The target was a DUF4031 domain-containing protein from Burkholderia.

Target sequence: MTVYVDDMYLRTIGELKTRSGRVYKMSHLIADTSEELLAMVREIGTNPKWIQHAGTRDEHYDIAISKRATAIAAGTVAITFEQCGPMNKRRKVTGSLGSPADAVEWLEQFVANRRAAREAAKPVVGETS

Starting binder, a 93-residue minibinder: NEYPDFDFEEPPNFNIALFIFLDQINDFMRQFLKLRDKVLKGDEDDKQFGLSPYEQIEALANRVERFLEENEEFAEPFYEFLEDIERFLEEHQ

Backbone model:
């Protein structure tokens, strides 16, 4: 079980601008369990109260570049922004983030399977408008 | 609920880009609701990055606007959400 941090900081959506014009660049920090996530957050010095979506399978922290670097040095695995969402969805469905390498493929297969099941369940005849 | 839940509804022409877009919008919506509740309760001491909850909503509005502009293909239904944020900010300055 592992902690992951994405590369959202490379995107404009990762930029938080203050009124003074300072820009913080942020990334998502996620883990398989709340315990692993909290342990890493405490190790890198991020305030635990800033958890997003606490107690759900979407829980994460937004952390700045300096904290991202500290987390990676402490054993957090770097992933891409495109991998993060599929991994969170996989955790919602299966209970585990799984491997980053196949996260996008897993999601594509999951959606294809749901679409196929939905098509198989459709009434063939008899719909009135 | 007032925000989309893509977990059980497939939009037409689903693809990974749309999934990522909707996932981020959902995150923004949940952030707004949490911060809105803090402002309404008067919890102004909950600062993150040196910003009060009200100021965090200002920053969130900017992030949402830029995100919608950069994702015009999917953005149109979500300008109402940005308008809701901006209206809240005007009412609680």
């Amino acid at each position: 079980m592992t902690v992951y941090v994405d590369d959202m900081y490379l995107r404009t959506i990762g930029e938080l601008k203050t009124r003074s014009g300072r820009v913080y660049k942020m990334s998502h920090l996620i883990a398989d369990t709340s315990e692993e996530l909290l342990a890493m957050v405490r190790e890198i010095g991020t305030n635990p109260k800033w958890i997003q979506h606490a107690g759900t399978r979407d829980e994460h922290y937004d952390i700045a570049i300096s904290k991202r670097a500290t987390a990676i040095a402490a054993g957090t695995v770097a992933i891409t922004f495109e991998q993060c969402g599929p991994m969170n969805k996989r955790r919602k469905v299966t209970g585990s983030l799984g491997s980053p390498a196949d996260a996008v493929e897993w999601l594509e297969q999951f959606v294809a399977n749901r679409r196929a099941a939905r098509e198989a369940a459709k009434p063939v005849v008899g719909e009135t408008s | 609920n007032e925000y989309p839940d893509f977990d059980f509804e497939e939009p037409p022409n689903f693809n990974i880009a749309l999934f990522i877009f909707l996932d981020q919008i959902n995150d923004f919506m949940r952030q707004f609701l949490k911060l809105r509740d803090k402002v309404l309760k008067g919890d102004e001491d909950d600062k993150q990055f040196g910003l009060s909850p009200y100021e965090q909503i200002e920053a969130l509005a900017n992030r949402v606007e830029r995100f919608l502009e950069e994702n015009e293909e999917f953005a149109e239904p979500f300008y109402e959400f940005l308008e809701d944020i901006e209206r809240f900010l005007e009412e609680h300055q």

Nothing here was measured: all structures and effects on binding are computed predictions.

The first variant had threonine in place of the binder's Asp27, a helix 1 residue that hydrogen-bonded to the target's His53. It was predicted to diminish binding, and the starting design remained the incumbent. The variant could not be placed reliably on the target, so its contacts were unknown, but a neutral, branched threonine may have been a poor stand-in for a carboxylate beside histidine.

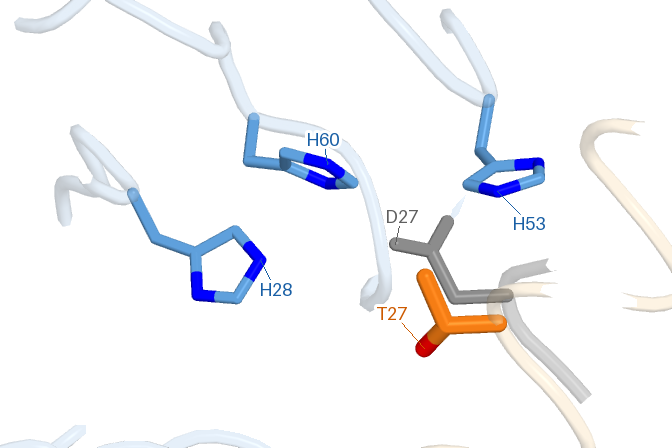
Threonine (orange) in place of the binder's Asp27 (gray), with the target's His28, His53 and His60 in blue. In every panel, a dashed line is a polar contact in that particular model; some don't hold up in repeat predictions, and the text doesn't count them.

Isoleucine was tried in place of Phe19, whose ring extended from binder helix 1 to lie against the target's Gly85, Pro86, Lys89 and Leu107. Predicted binding diminished sharply, and the substitution was dropped. No dependable model of the complex emerged. In this design, the smaller side chain may have covered too little of the patch.

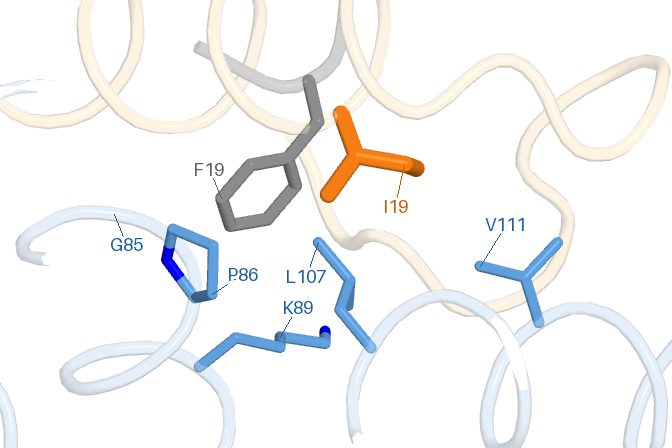
Isoleucine in place of the binder's Phe19, near target residues Gly85, Pro86, Lys89, Leu107 and Val111.

Leucine in place of Phe19 altered the same binder contact with the target's Gly85, Pro86, Lys89 and Leu107. This too was predicted to diminish binding greatly, so phenylalanine stayed. The binder's position was again uncertain, but the result suggested that hydrophobicity alone could not replace the broad, flat ring in the starting design.

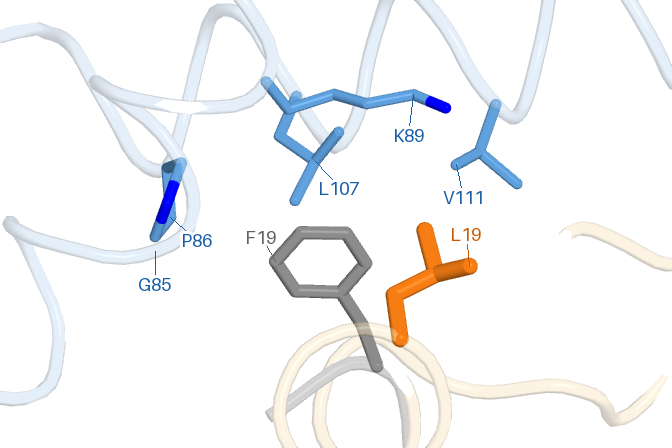
Leucine in place of the binder's Phe19, with the target's Gly85, Pro86, Lys89, Leu107 and Val111.

Further along binder helix 1, histidine went in place of Arg30, which had rested on the target's His53 and formed a salt bridge with its Asp58. The substitution was predicted to boost binding, and this variant became the incumbent. His30 gave up the salt bridge but stayed against His53 and hydrogen-bonded to its backbone. Elsewhere, the binder's Glu9 gained salt bridges to the target's Lys89 and Arg114. A more compact residue may have fitted better beside His53, letting other parts of the binder settle.

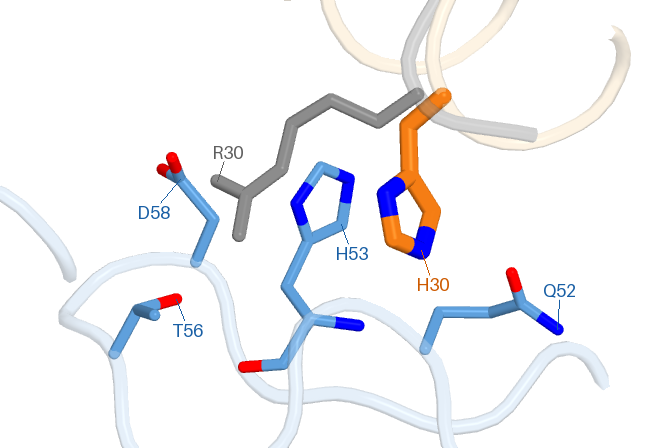
Histidine in place of the binder's Arg30, alongside target residues Gln52, His53, Thr56 and Asp58.

In the loop between the binder's helices, isoleucine was put in place of Gln48, which leaned on the target's Trp50. Modelled binding diminished, and Gln48 was retained. Isoleucine still lay against Trp50, while a distant salt bridge from the binder's Glu10 to the target's Arg118 disappeared. The local contacts did not explain the loss.

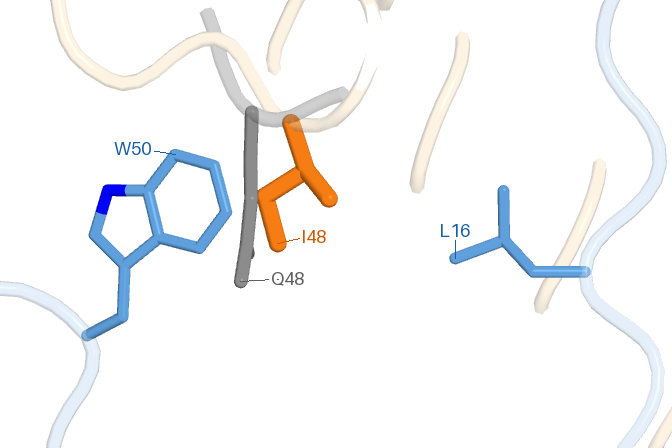
Isoleucine in place of the binder's Gln48, with Leu16 and Trp50 of the target.

The next variant carried methionine in place of Lys38, a binder helix 1 residue that only grazed the target's Trp50. With a predicted boost to binding, it took over as the incumbent, now holding both His30 and Met38. Methionine settled against Trp50, and the binder's Asp46 gained close contact with the target's Lys49. A flexible, uncharged side chain probably suited the indole ring better than lysine did, especially with the positive Lys49 next to it.

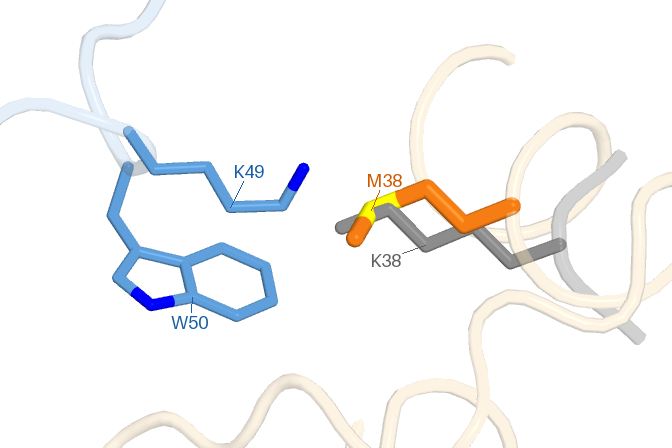
Methionine in place of the binder's Lys38, beside the target's Lys49 and Trp50.

Leucine was then placed in the binder's loop in place of Asp46, which lay against the target's Lys49 and formed a salt bridge with it. The change was predicted to diminish binding and was not kept. Leucine touched both Lys49 and the target's Trp50, but the added nonpolar contact apparently did not make up for the lost charge pair.

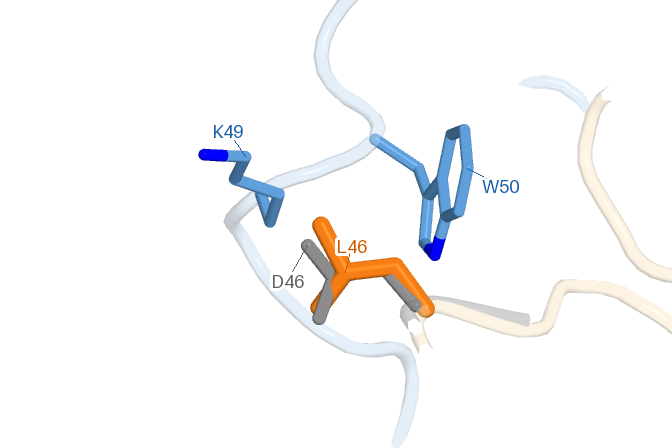
Leucine in place of the binder's Asp46, shown with target residues Lys49 and Trp50.

Isoleucine in place of Phe19 was tried again, now in a binder containing His30 and Met38, where the ring still covered the target's Gly85, Pro86, Lys89 and Leu107. Predicted binding was essentially unchanged, and the incumbent stood. Of those partners, isoleucine kept only Lys89. Its binder neighbours shifted, Ile16 moving from the target's Val104 to Glu108, and Ile20 from the target's Phe81 and Glu82 to Gly85. The substitutions acquired elsewhere may have made the design less dependent on the ring.

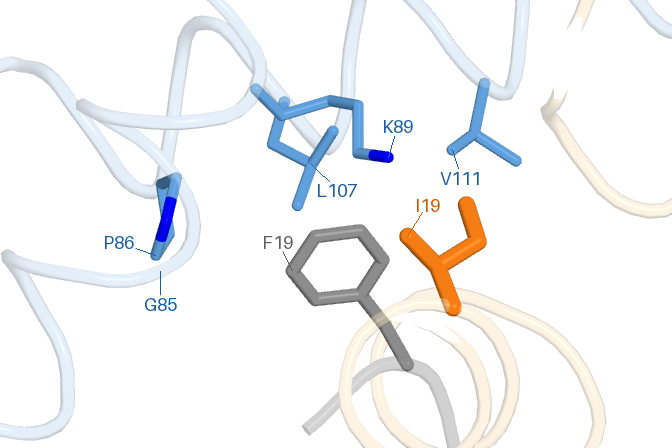
Isoleucine in place of the binder's Phe19, amid the target's Gly85, Pro86, Lys89, Leu107 and Val111.

Serine in place of the binder's His30 removed a ring that touched the target's Gln52 and His53, at a position that also hydrogen-bonded to the His53 backbone. This made little difference to computed binding, and His30 was kept. Serine held only the contact with His53, without the hydrogen bond. Histidine's earlier advantage may therefore have owed more to removing the long, charged arginine than to that bond.

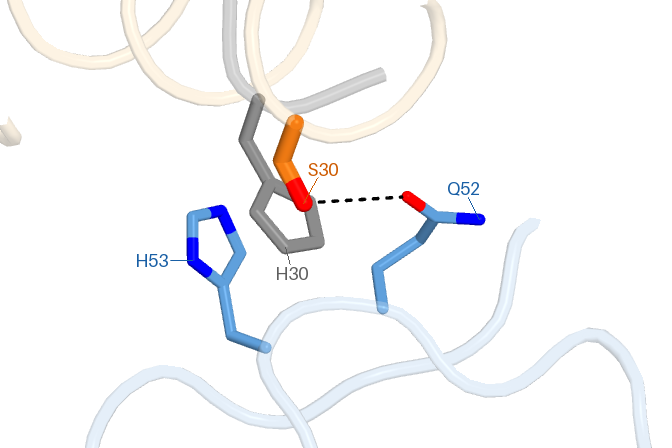
Serine in place of the binder's His30, next to Gln52 and His53 of the target.

Another loop variant had tryptophan in place of the binder's Lys47, whose backbone hydrogen-bonded to the target's Trp50. Binding was predicted to stay about level, leaving the incumbent as it was. The new indole lay against Trp50 and the hydrogen bond was gone, so one interaction may simply have offset the other.

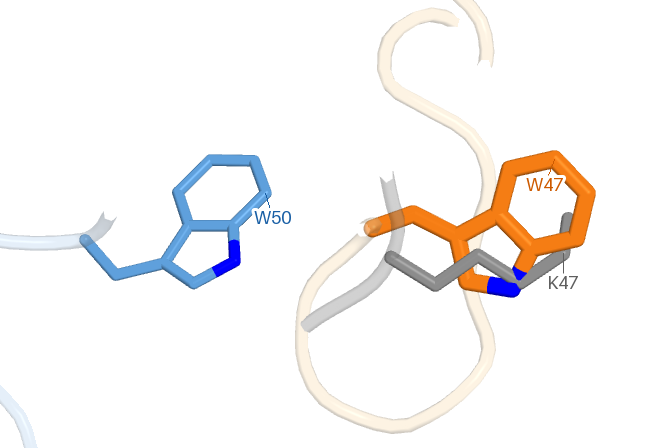
Tryptophan in place of the binder's Lys47, with the target's Trp50.

Back in binder helix 1, asparagine went in place of Phe19, the ring over the target's Gly85, Pro86, Lys89 and Leu107. The prediction was for diminished binding, and the variant was set aside. Asparagine merely brushed Lys89 and Leu107. The binder's Ile16 lost the target's Val104, and its Ile20 lost the target's Phe81 and Glu82, although binder Asp23 gained a salt bridge to Lys89. A small polar residue seemed unable to support this largely nonpolar patch, even in a design that had tolerated isoleucine.

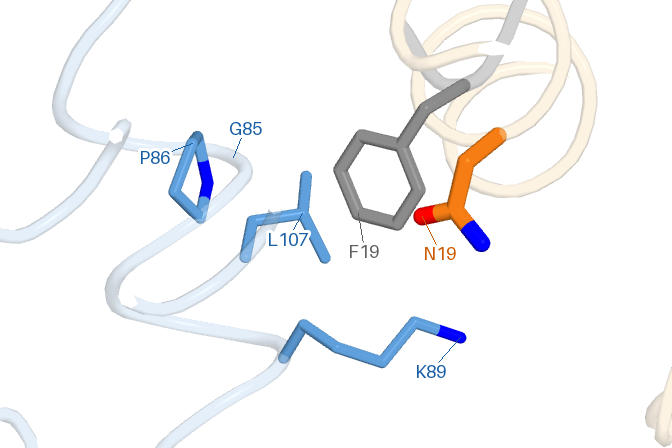
Asparagine in place of the binder's Phe19, near target residues Gly85, Pro86, Lys89 and Leu107.

Serine was tried in place of Phe49, a binder loop residue nestled against the target's Leu16, Tyr24 and Met26. It was predicted to diminish binding severely, and Phe49 stayed. Serine reached only Tyr24. Contacts along helix 1 also rearranged, with the binder's Asp27 losing its hydrogen bond to the target's His53 and gaining one to its His28. The phenyl ring probably filled a hydrophobic site and helped set the binder's position.

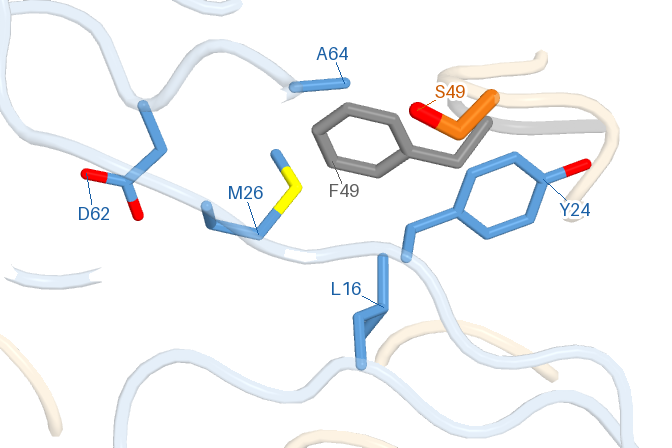
Serine in place of the binder's Phe49, with the target's Leu16, Tyr24, Met26, Asp62 and Ala64.

In binder helix 2, aspartate was put in place of Asn62, which had no consistent contact with the target. Binding was predicted to get a boost, and Asp62 joined His30 and Met38 in the incumbent. The aspartate made only glancing contact with the target's Lys17, while the binder's Arg66 lost its contact with the target's Thr12 and its salt bridge to the target's Glu15. Attraction to Lys17, which needs no tight packing, was a plausible reason, though the contacts alone did not account for the gain.

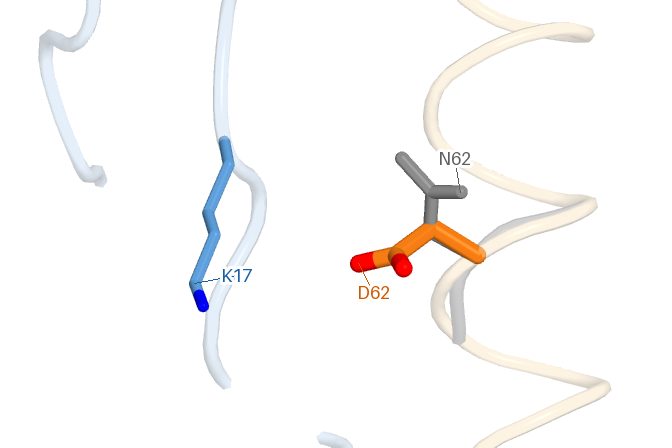
Aspartate in place of the binder's Asn62, near Lys17 of the target.

Arginine in place of Met38 changed the binder helix 1 residue that rested on the target's Trp50. Computed binding diminished, so methionine was retained. Arginine also lay against Trp50, but the binder's Asp46 no longer packed against the target's Lys49, and its Gln56 lost Trp50. Since lysine had also fared worse than methionine, positive charge near Lys49 seemed the likely drawback.

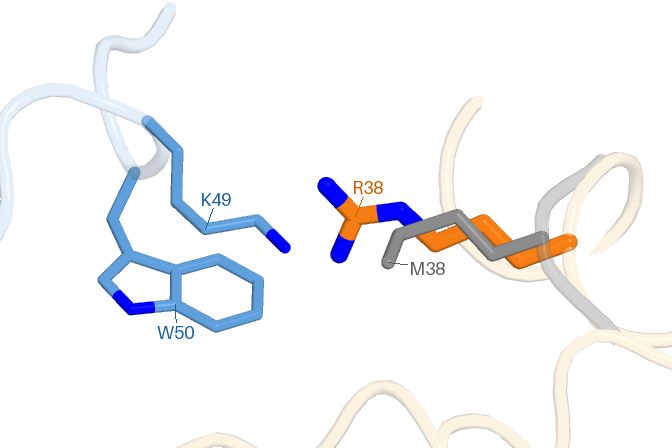
Arginine in place of the binder's Met38, alongside the target's Lys49 and Trp50.

In the binder's N-terminal loop, tyrosine went in place of Pro11, which hydrogen-bonded through its backbone to the target's Arg115. No appreciable change in binding was predicted, and proline stayed. Tyrosine kept that bond, and the binder's Glu9 gained a salt bridge to the target's Arg118. A contact made by the main chain presumably depended little on the side chain.

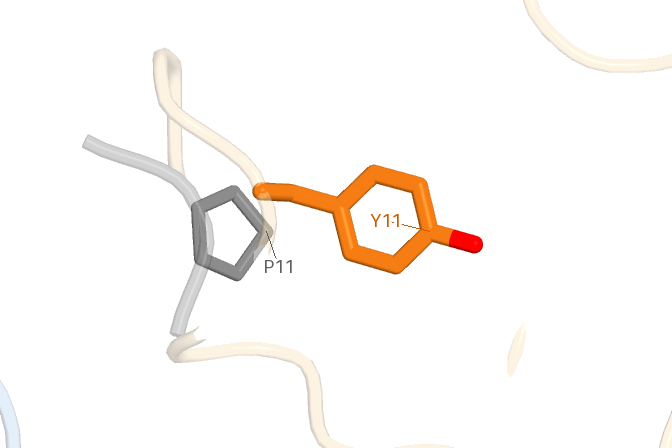
Tyrosine in place of the binder's Pro11, with no target residue near enough to be drawn.

Glutamine in place of Asp43 removed a charge from the loop between the binder's helices, where it had formed a salt bridge with the target's Lys49. Predicted binding held roughly steady, and the incumbent was unchanged. Glutamine found no lasting partner on the target. The bridge may have been dispensable because the binder's Asp46 also paired with Lys49.

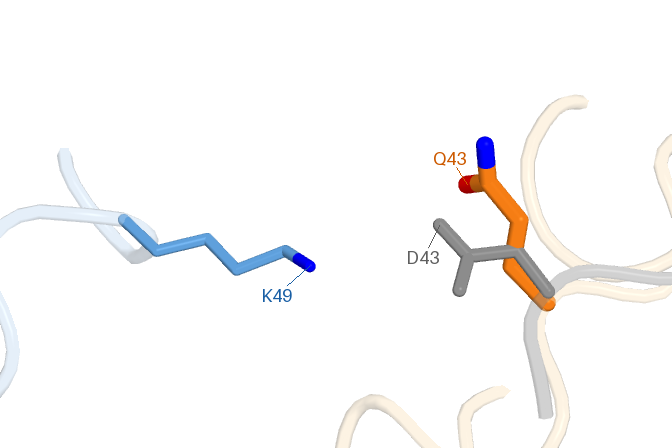
Glutamine in place of the binder's Asp43, with the target's Lys49.

Tryptophan was tried in place of Glu9, a residue of the binder's N-terminal loop that touched the target's Phe110 and formed salt bridges with its Lys89 and Arg114. The variant was predicted to bind about as well as the incumbent and was not adopted. Tryptophan made no stable target contact, but the binder's Asp7 gained a backbone hydrogen bond to Lys89 and a contact with the target's Lys92, while nearing the like charge of its Asp58. The loop may have been flexible enough to compensate.

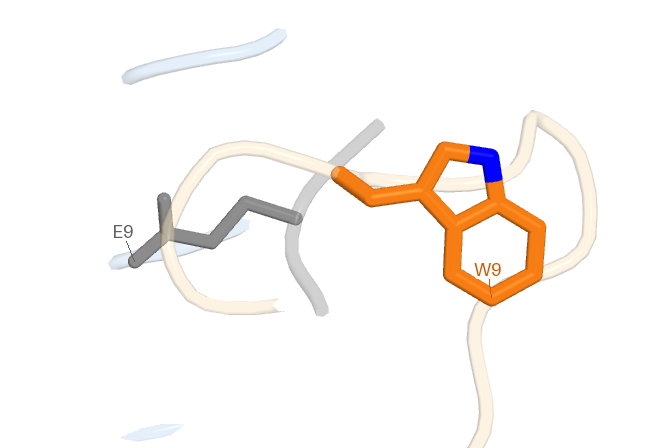
Tryptophan in place of the binder's Glu9, with the old binder laid onto the new pose and no target residue close enough to draw.

Tyrosine went in place of Arg63, which reached from binder helix 2 to touch the target's Met26 and hydrogen-bond to the backbone of its Ile13. This was predicted to diminish binding by a wide margin, and arginine was kept. Tyrosine lay against the target's Ile13 and Leu16 without the hydrogen bond, while the binder's Gln24 and Leu51 lost their respective contacts with those residues. The salt bridge from binder Glu9 to target Lys89 also went. The rigid ring probably both removed a polar anchor and crowded its neighbours.

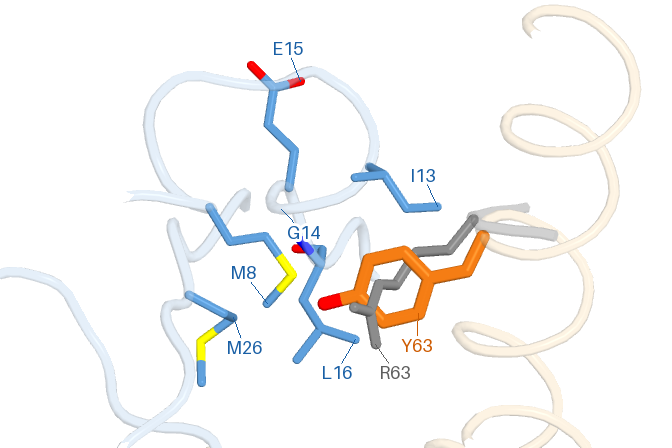
Tyrosine in place of the binder's Arg63, among target residues Met8, Ile13, Gly14, Glu15, Leu16 and Met26.

The best design overall carried histidine in place of Arg30, methionine in place of Lys38 and aspartate in place of Asn62. Together these were predicted to boost binding greatly over the start, and the interface was modelled with confidence.

Final binder sequence: NEYPDFDFEEPPNFNIALFIFLDQINDFMHQFLKLRDMVLKGDEDDKQFGLSPYEQIEALADRVERFLEENEEFAEPFYEFLEDIERFLEEHQ

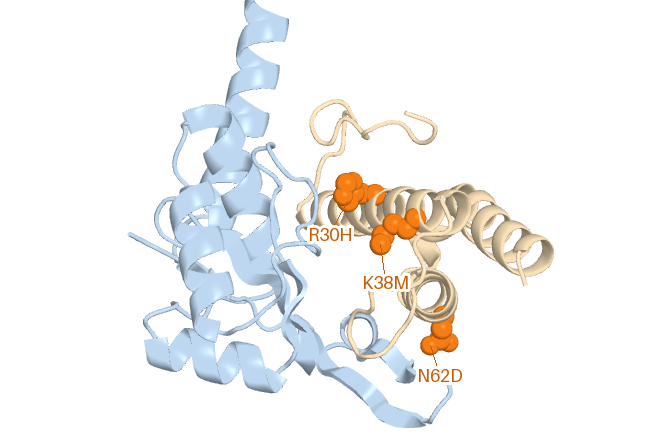
The whole final complex, with the target in pale blue, the binder in pale orange and the side chains that differ from the start as orange spheres.

The predictions favored a binder with two aromatic anchors: Phe49 against the target's Leu16, Tyr24 and Met26, and Phe19 against its Gly85, Pro86 and Leu107. Isoleucine was tolerated at binder position 19 only once His30 and Met38 were present. Among polar contacts, they favored the binder's Arg63 at the backbone of target Ile13, its Asp27 at target His53 and His60, and its Asp46 at target Lys49. They also preferred a compact histidine or serine at binder position 30, uncharged methionine at 38 against the target's Trp50, and aspartate at 62 near the target's Lys17. Binder positions 9, 11, 43 and 47 each accepted the one alternative tried, without predicted benefit.

The changes to avoid in the binder, on these predictions, were small polar residues at either aromatic anchor, tyrosine at 63, threonine at 27, arginine at 30 and positive charge at 38. Nor was extra hydrophobicity around the target's Trp50 favored in general: methionine at binder position 38 was predicted to boost binding, whereas leucine at 46 and isoleucine at 48 were predicted to diminish it.